Student: The target is a tetratricopeptide repeat protein from Endozoicomonas: MKRLIPLLFAVLLTGCAGSGQIAYISPSILGGGSPYSDRSDAVGTLLDQAWNAMAEDELSRAGSALSRAMRISPTDPSVYYLMAQLRKEQGQYDQARELAGRALSLGPNHGLKRQLNAFLANLG

The starting binder is a nanobody: QVQLQESGGGLVQAGGSLRLSCAASGRTDSAKSMGWFRQAPGKEREFVAAINWLAGRTYDADSVKGRFAISRDNAKNTVYLQMNSLKPEDTAVYYCAAGLRYRISTPAEEYAYWGQGTQVTVSS

This is the structural model for those sequences.
């Protein structure tokens, strides 16, 4: 883990300094937001934090954010979707299926519904 | 165990295009990042591009920025490398690789699974 920091720093040489190279590369974790970055509510902020934590292999931090999001909005299908992703990353496949099913039952919009169906199909 | 199978390599004239495919099978939940390396004769294997499987975020090596684009199809557990504006110096064996972490790393030793490689030859 520690020996990855110098390589990540070297990869980040063009960092968030506003270089056109970073903006050109892609919506990466270096310069891009999460799919939840447009939500201005407290749950949206927590979902963004959880998604970014998972993308950095920080599963404990993601879990803390999602537990809080669940307490604030226990009927938000996006919260259940990210909880399902977290459980999958923790190797808890049965729990992941259950959470994705709950997300579907909460009436997600068409985009999230497609994501949930793909998630369930890939989960096996 | 994750098995990786490349396809799409071949001979192409300078300025041309190719699209490489890499299908993952087996325990694909272990492949948290996927990408491409290449190795020209007498050179070390070098990073080309990779994708964070959770976030969909991508990173491209400076030598291919603006010409190559990595993408994915989650349902097929497949990653693609679209190679445009090919140059003779792009001639190499291209290897698909999969890592056990979402965070993108450029050193080859950080990738746990490898395909057998596909030859790309760009004639002048």
């Amino acid at each position: 883990m520690k020996r990855l920091i110098p390589l990540l720093f070297a990869v980040l040489l063009t960092g968030c300094a506003g270089s056109g190279q970073i903006a050109y590369i892609s919506p990466s974790i270096l310069g891009g937001g999460s799919p939840y970055s447009d939500r201005s509510d407290a749950v949206g902020t927590l979902l963004d934090q959880a998604w970014n934590a998972m993308a950095e292999d920080e599963l404990s931090r993601a879990g803390s954010a999602l537990s809080r999001a669940m307490r604030i909005s226990p009927t938000d299908p996006s919260v259940y979707y990210l909880m399902a992703q977290l459980r999958k990353e923790q190797g808890q496949y049965d729990q992941a299926r259950e959470l994705a099913g709950r997300a579907l039952s909460l009436g997600p919009n068409h985009g999230l519904k497609r994501q949930l169906n793909a998630f369930l199909a890939n989960l096996g | 165990q994750v098995q990786l199978q490349e396809s799409g390599g071949g001979l192409v004239q300078a300025g041309g295009s190719l699209r490489l495919s890499c299908a993952a099978s087996g325990r694909t939940d272990s492949a948290k990042s996927m990408g491409w390396f290449r190795q020209a004769p007498g050179k070390e294997r070098e990073f080309v591009a990779a994708i964070n499987w959770l976030a969909g975020r991508t990173y491209d090596a400076d030598s291919v920025k603006g010409r190559f684009a990595i993408s994915r199809d989650n349902a097929k557990n497949t990653v693609y490398l679209q190679m445009n504006s090919l140059k003779p110096e792009d001639t190499a064996v291209y290897y698909c690789a999969a890592g056990l972490r979402y965070r993108i790393s450029t050193p080859a030793e950080e990738y746990a699974y490898w395909g057998q490689g596909t030859q790309v030859t760009v004639s002048s």

Tutor: Every structure and outcome here is a computational prediction, not a measurement.

Student: Does R103G undermine what the starting design, our reference, already does well?

Tutor: Yes, it is predicted to undermine it. Binder Arg103, in CDR3, forms a salt bridge with target Glu56 and a backbone hydrogen bond to target Asp57. Glycine removes the charge and probably loosens the loop, and the mutant has no reliable pose.

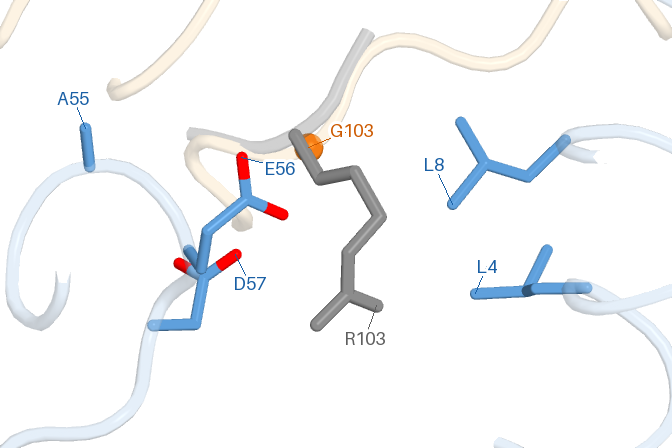
R103G overlaid on the reference pose, with the old side chain gray, the new residue orange and target residues, including Glu56 and Asp57, blue. Dashes in these pictures mark polar contacts in a single prediction; the text goes by what most predictions agree on, which may be fewer bonds.

Student: Does T58Q/E110N hurt or help binding?

Tutor: It hurts predicted binding. Binder Thr58 only grazes target Ser26 and Ser28, and binder Glu110 has no lasting contact. The mutant cannot be placed with confidence, which those sparse contacts do not explain.

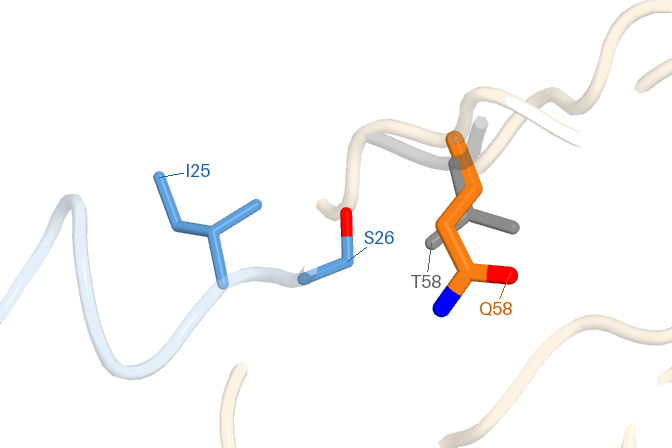
T58Q overlaid on the reference pose, near target Ile25 and Ser26.

Student: Does the nanobody bind better with L54S/Y102H/R103K?

Tutor: No, it is predicted to bind worse. Binder Leu54 rests against target Met54 and Ala55, binder Tyr102 hydrogen bonds to target Glu89, and binder Arg103 pairs with target Glu56. With all three changed, the pose becomes uncertain and no single mutation can be blamed.

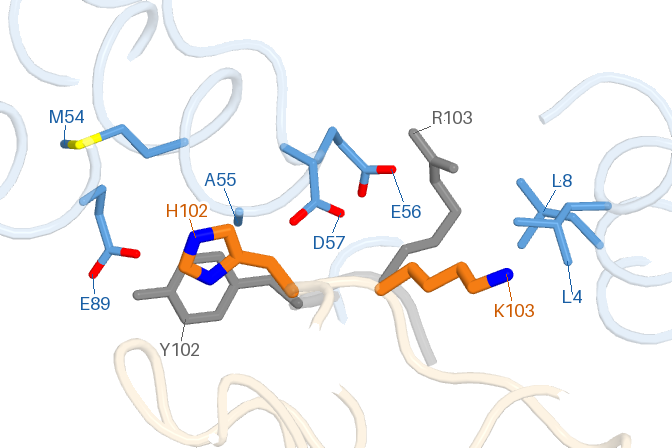
Y102H/R103K overlaid on the reference pose, near target Glu56, Asp57 and Glu89.

Student: Does D29E/R57K/E110D undermine the reference?

Tutor: Yes, predicted binding weakens. In the reference, binder Asp29 and Arg57 hydrogen bond to target Tyr93 and Asn52, respectively. The mutant keeps every charge yet finds no convincing pose, so side chain length and shape may matter at one or more of these positions.

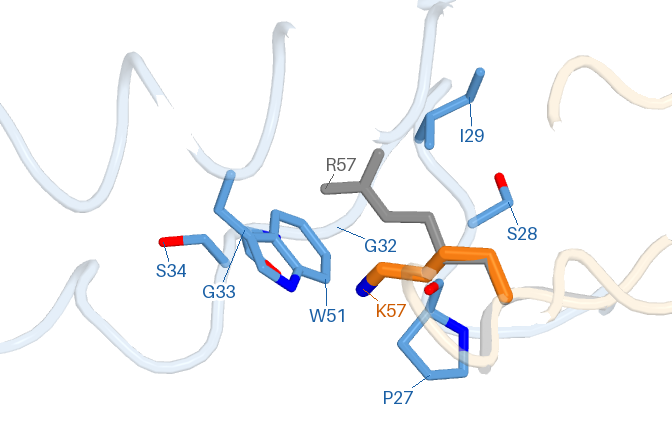
R57K overlaid on the reference pose, near target Pro27, Gly32 and Trp51.

Student: Tell me whether T58Y hurts or helps.

Tutor: It hurts, in the prediction. A small CDR2 residue at the edge of the interface becomes a bulky aromatic one. No dependable pose emerges, so the contacts offer no explanation.

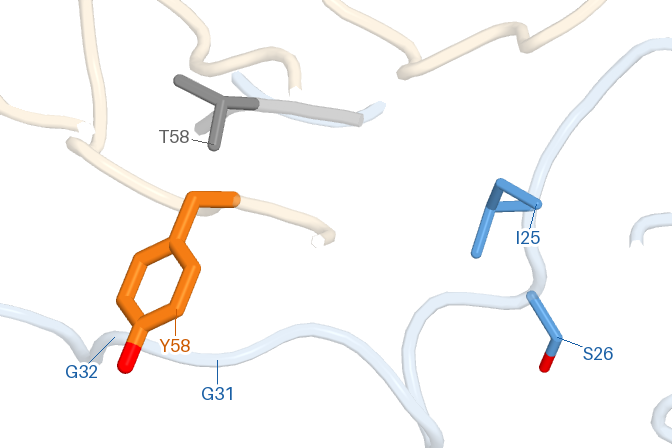
T58Y with target Ile25, Ser26, Gly31 and Gly32.

Student: Is binding better with T58Y/Y102N?

Tutor: Yes, it is predicted to be far better, and this becomes the reference. The pose shifts. Binder Tyr58 lies against target Gly31 and Gly32, with a hydrogen bond between its backbone and that of Gly31. Binder Arg57 gains bonds to the backbone of target Pro27 and Gly31, though binder Asn52 loses its bond to target Ala55. In CDR3, Asn102 keeps the tyrosine's hydrogen bonding partners and adds a side chain bond to target Asp57.

Since T58Y alone fares worse, Y102N makes the difference in this background, perhaps because its shorter side chain lets CDR2 settle onto the exposed backbone of the target's glycines. Its effect without Tyr58 is unknown.

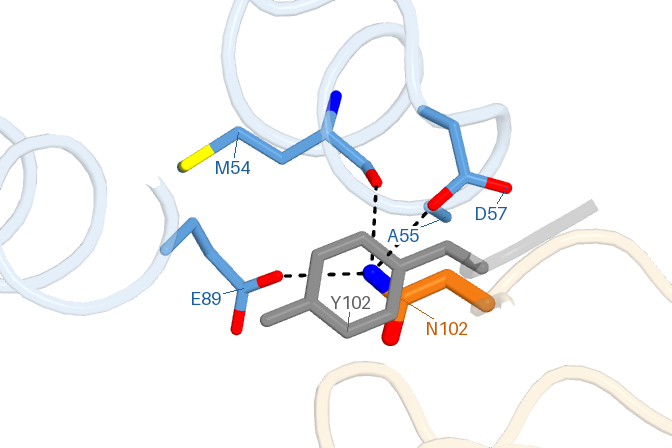
Y102N with target Met54, Ala55, Asp57 and Glu89.

Student: Does Y59V undermine what this reference does well?

Tutor: Yes, and the predicted loss is large. Binder Tyr59 packs against target Ile25 and Ile29, whereas valine merely brushes target Leu30. Binder Arg57 also gives up its bonds to the target loop's backbone for a salt bridge with target Glu56. Valine is hydrophobic but seems too short to hold this patch.

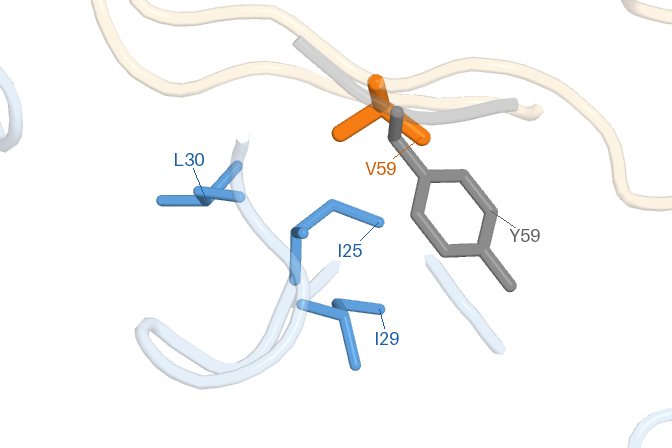
Y59V with target Ile25, Ile29 and Leu30.

Student: Does Y58P/R103Q hurt or help?

Tutor: It hurts predicted binding badly. In the reference, binder Tyr58 bonds backbone to backbone with target Gly31, as binder Arg103 does with target Ala55. Proline restricts the backbone and lacks an amide hydrogen, while glutamine removes a positive charge beside target Glu56 and Asp57. Either could explain why the mutant has no trustworthy pose.

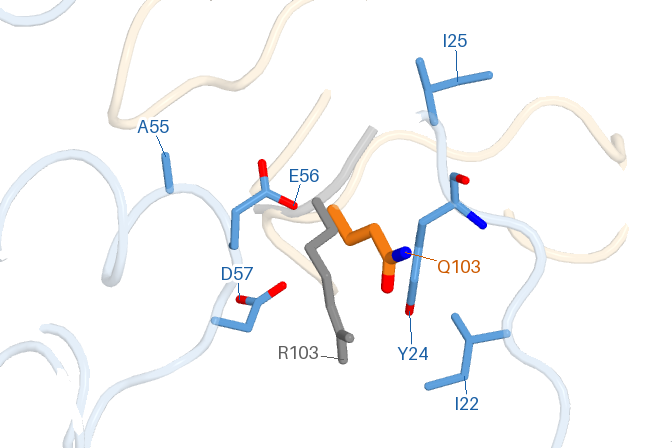
R103Q overlaid on the reference pose, near target Tyr24, Ala55, Glu56 and Asp57.

Student: Does the nanobody bind better with A55F/G99S/R103K?

Tutor: Yes, it is predicted to bind better, and all three mutations carry forward. Binder Ala55 touches only target Trp51, while phenylalanine also covers target Met54 and Ala55, plausibly burying more nonpolar helix surface. Binder Lys103 keeps the charge and the backbone bonds to target Ala55 and Asp57, and binder Ser99 makes no lasting contact. Some contacts go, including the backbone bond from binder Ile104 to target Ile25. The new ring is a likely contributor, but no mutant isolates it.

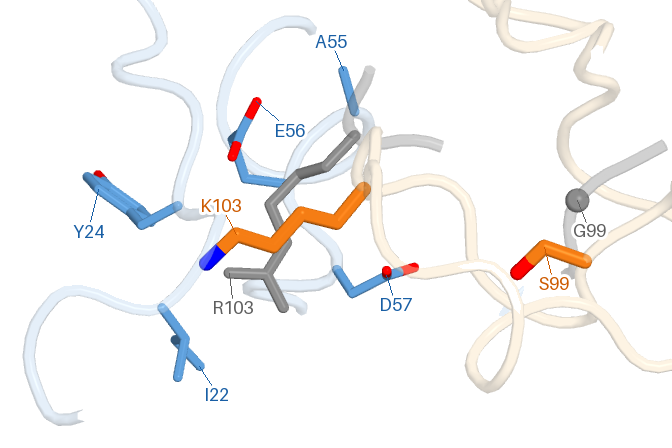
G99S/R103K with target Tyr24, Ala55, Glu56 and Asp57.

Student: Does F55W/N102T undermine the new reference?

Tutor: Yes, severely, according to the prediction. Binder Trp55 keeps the ring's packing and also reaches target Gln85. However, binder Thr102 loses the hydrogen bonds to target Asp57 and Glu89, and neighboring Lys103 loses its backbone bonds. That suggests the shorter, branched threonine disrupts the CDR3 network, although tryptophan may share the blame.

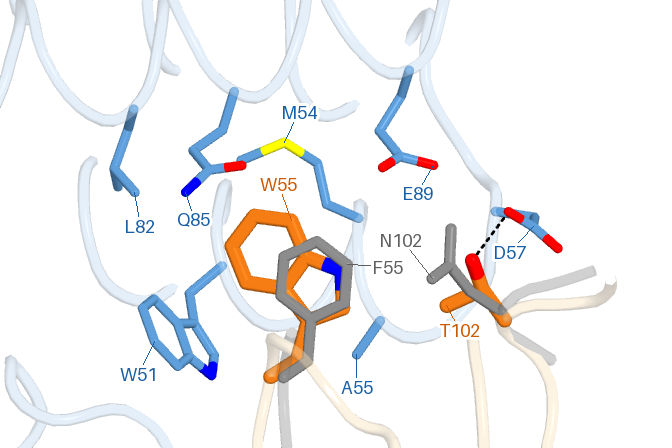
F55W/N102T with target Trp51, Asp57, Gln85 and Glu89.

Student: Say whether D29S/F55V/R57L hurts or helps.

Tutor: It is predicted to hurt a great deal. Binder Asp29 only skims target Tyr93 in this reference, but the other two positions are well engaged. Valine offers target Trp51 less surface than phenylalanine, and leucine cannot replace arginine's hydrogen bonds to target Pro27, Gly31 and Asn52. The mutant has no clear pose, and the effects cannot be separated.

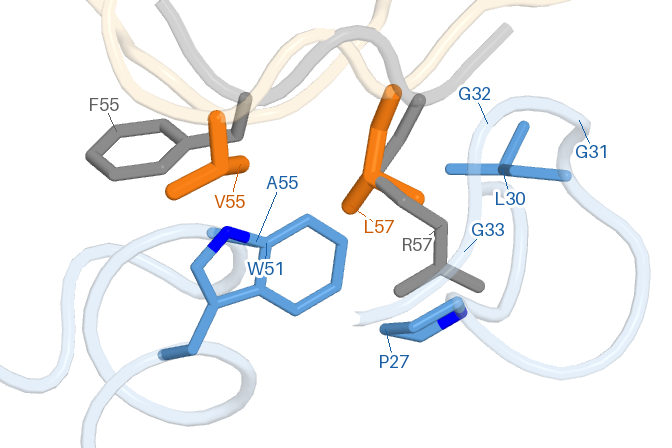
F55V/R57L overlaid on the reference pose, near target Pro27, Gly31, Trp51 and Ala55.

Student: Is binding better with Y59S?

Tutor: No, predicted binding is worse. Serine loses the packing of binder Tyr59 against target Ile25 and Ile29 and hardly reaches target Leu30, and the pose shifts. Together with the valine mutant, this suggests the patch needs a large side chain.

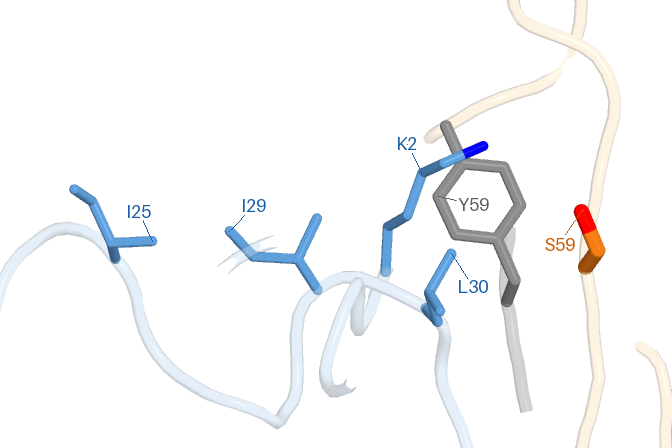
Y59S with target Ile25, Ile29 and Leu30.

Student: Does M34V undermine the reference?

Tutor: No, it keeps pace in the prediction. Neither methionine nor valine at this CDR1 position makes sustained contact with the target. The reference retains Met34.

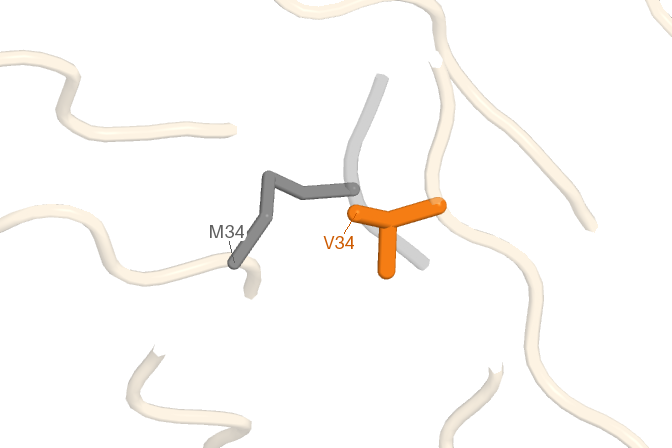
M34V, with no target residue close enough to be drawn.

Student: Does L54S hurt or help on its own?

Tutor: It helps predicted binding and joins the reference. Binder Leu54 by now only grazes target Trp51, Gln85 and Glu89. Serine lightly touches those and target Lys88, while binder Phe55 gains packing against target Glu89. A small polar residue may suit these mostly polar neighbors and give the ring room. L54S and R103K both appear in an earlier losing mutant, so a combination's result need not hold for its parts.

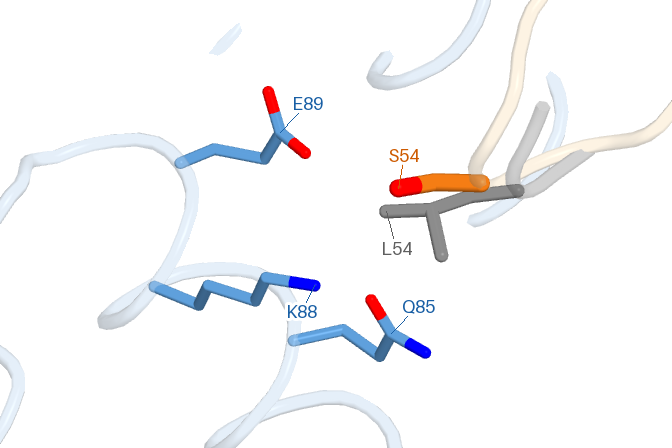
L54S with target Gln85, Lys88 and Glu89.

Student: Does the nanobody bind better with P107G?

Tutor: No, predicted binding is about the same, so the reference stands. Glycine loses the contact between binder Pro107 and target Ile22, while binder Phe55 picks up target Gln85. The proline contact may be dispensable, or the gain may offset it.

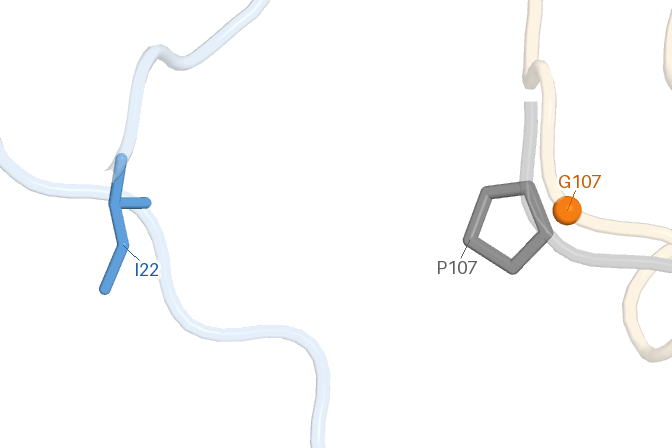
P107G with target Ile22.

Student: Which design is best overall?

Tutor: The one carrying L54S/A55F/T58Y/G99S/Y102N/R103K, which has a confidently modelled interface and is predicted to bind far better than the start: QVQLQESGGGLVQAGGSLRLSCAASGRTDSAKSMGWFRQAPGKEREFVAAINWSFGRYYDADSVKGRFAISRDNAKNTVYLQMNSLKPEDTAVYYCAASLRNKISTPAEEYAYWGQGTQVTVSS

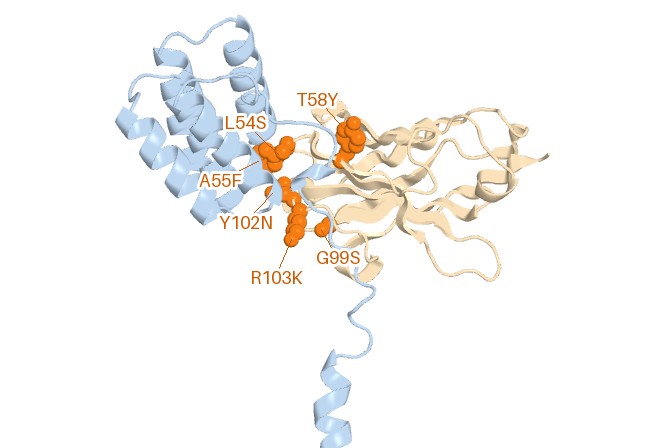
The final complex, with the target pale blue, the binder pale orange and side chains that differ from the start as orange spheres.

Student: What does this target want from a binder?

Tutor: The predictions favor an interface carried by CDR2 and CDR3. In CDR2, that means Phe55 against the target helix at Trp51, Met54 and Ala55, with a small polar Ser54 beside the ring. Binder Arg57 and Tyr58 hydrogen bond to the backbone of the target's glycine-rich loop, and a large aromatic residue at binder position 59 covers target Ile25, Ile29 and Leu30.

In CDR3, they favor Asn102 bonding to target Asp57 and Glu89, and a positive residue at position 103 beside target Glu56, with its backbone bonds intact. From CDR1, Asp29 bonds to target Tyr93 and Lys32 pairs with target Glu89, though neither is tested alone.

They argue against shrinking binder Tyr59, putting glycine at 103 or introducing Tyr58 while Tyr102 remains. Proline at 58, threonine at 102 and replacements for Arg57 also look unfavorable in the binder, though that evidence comes only from combined mutations.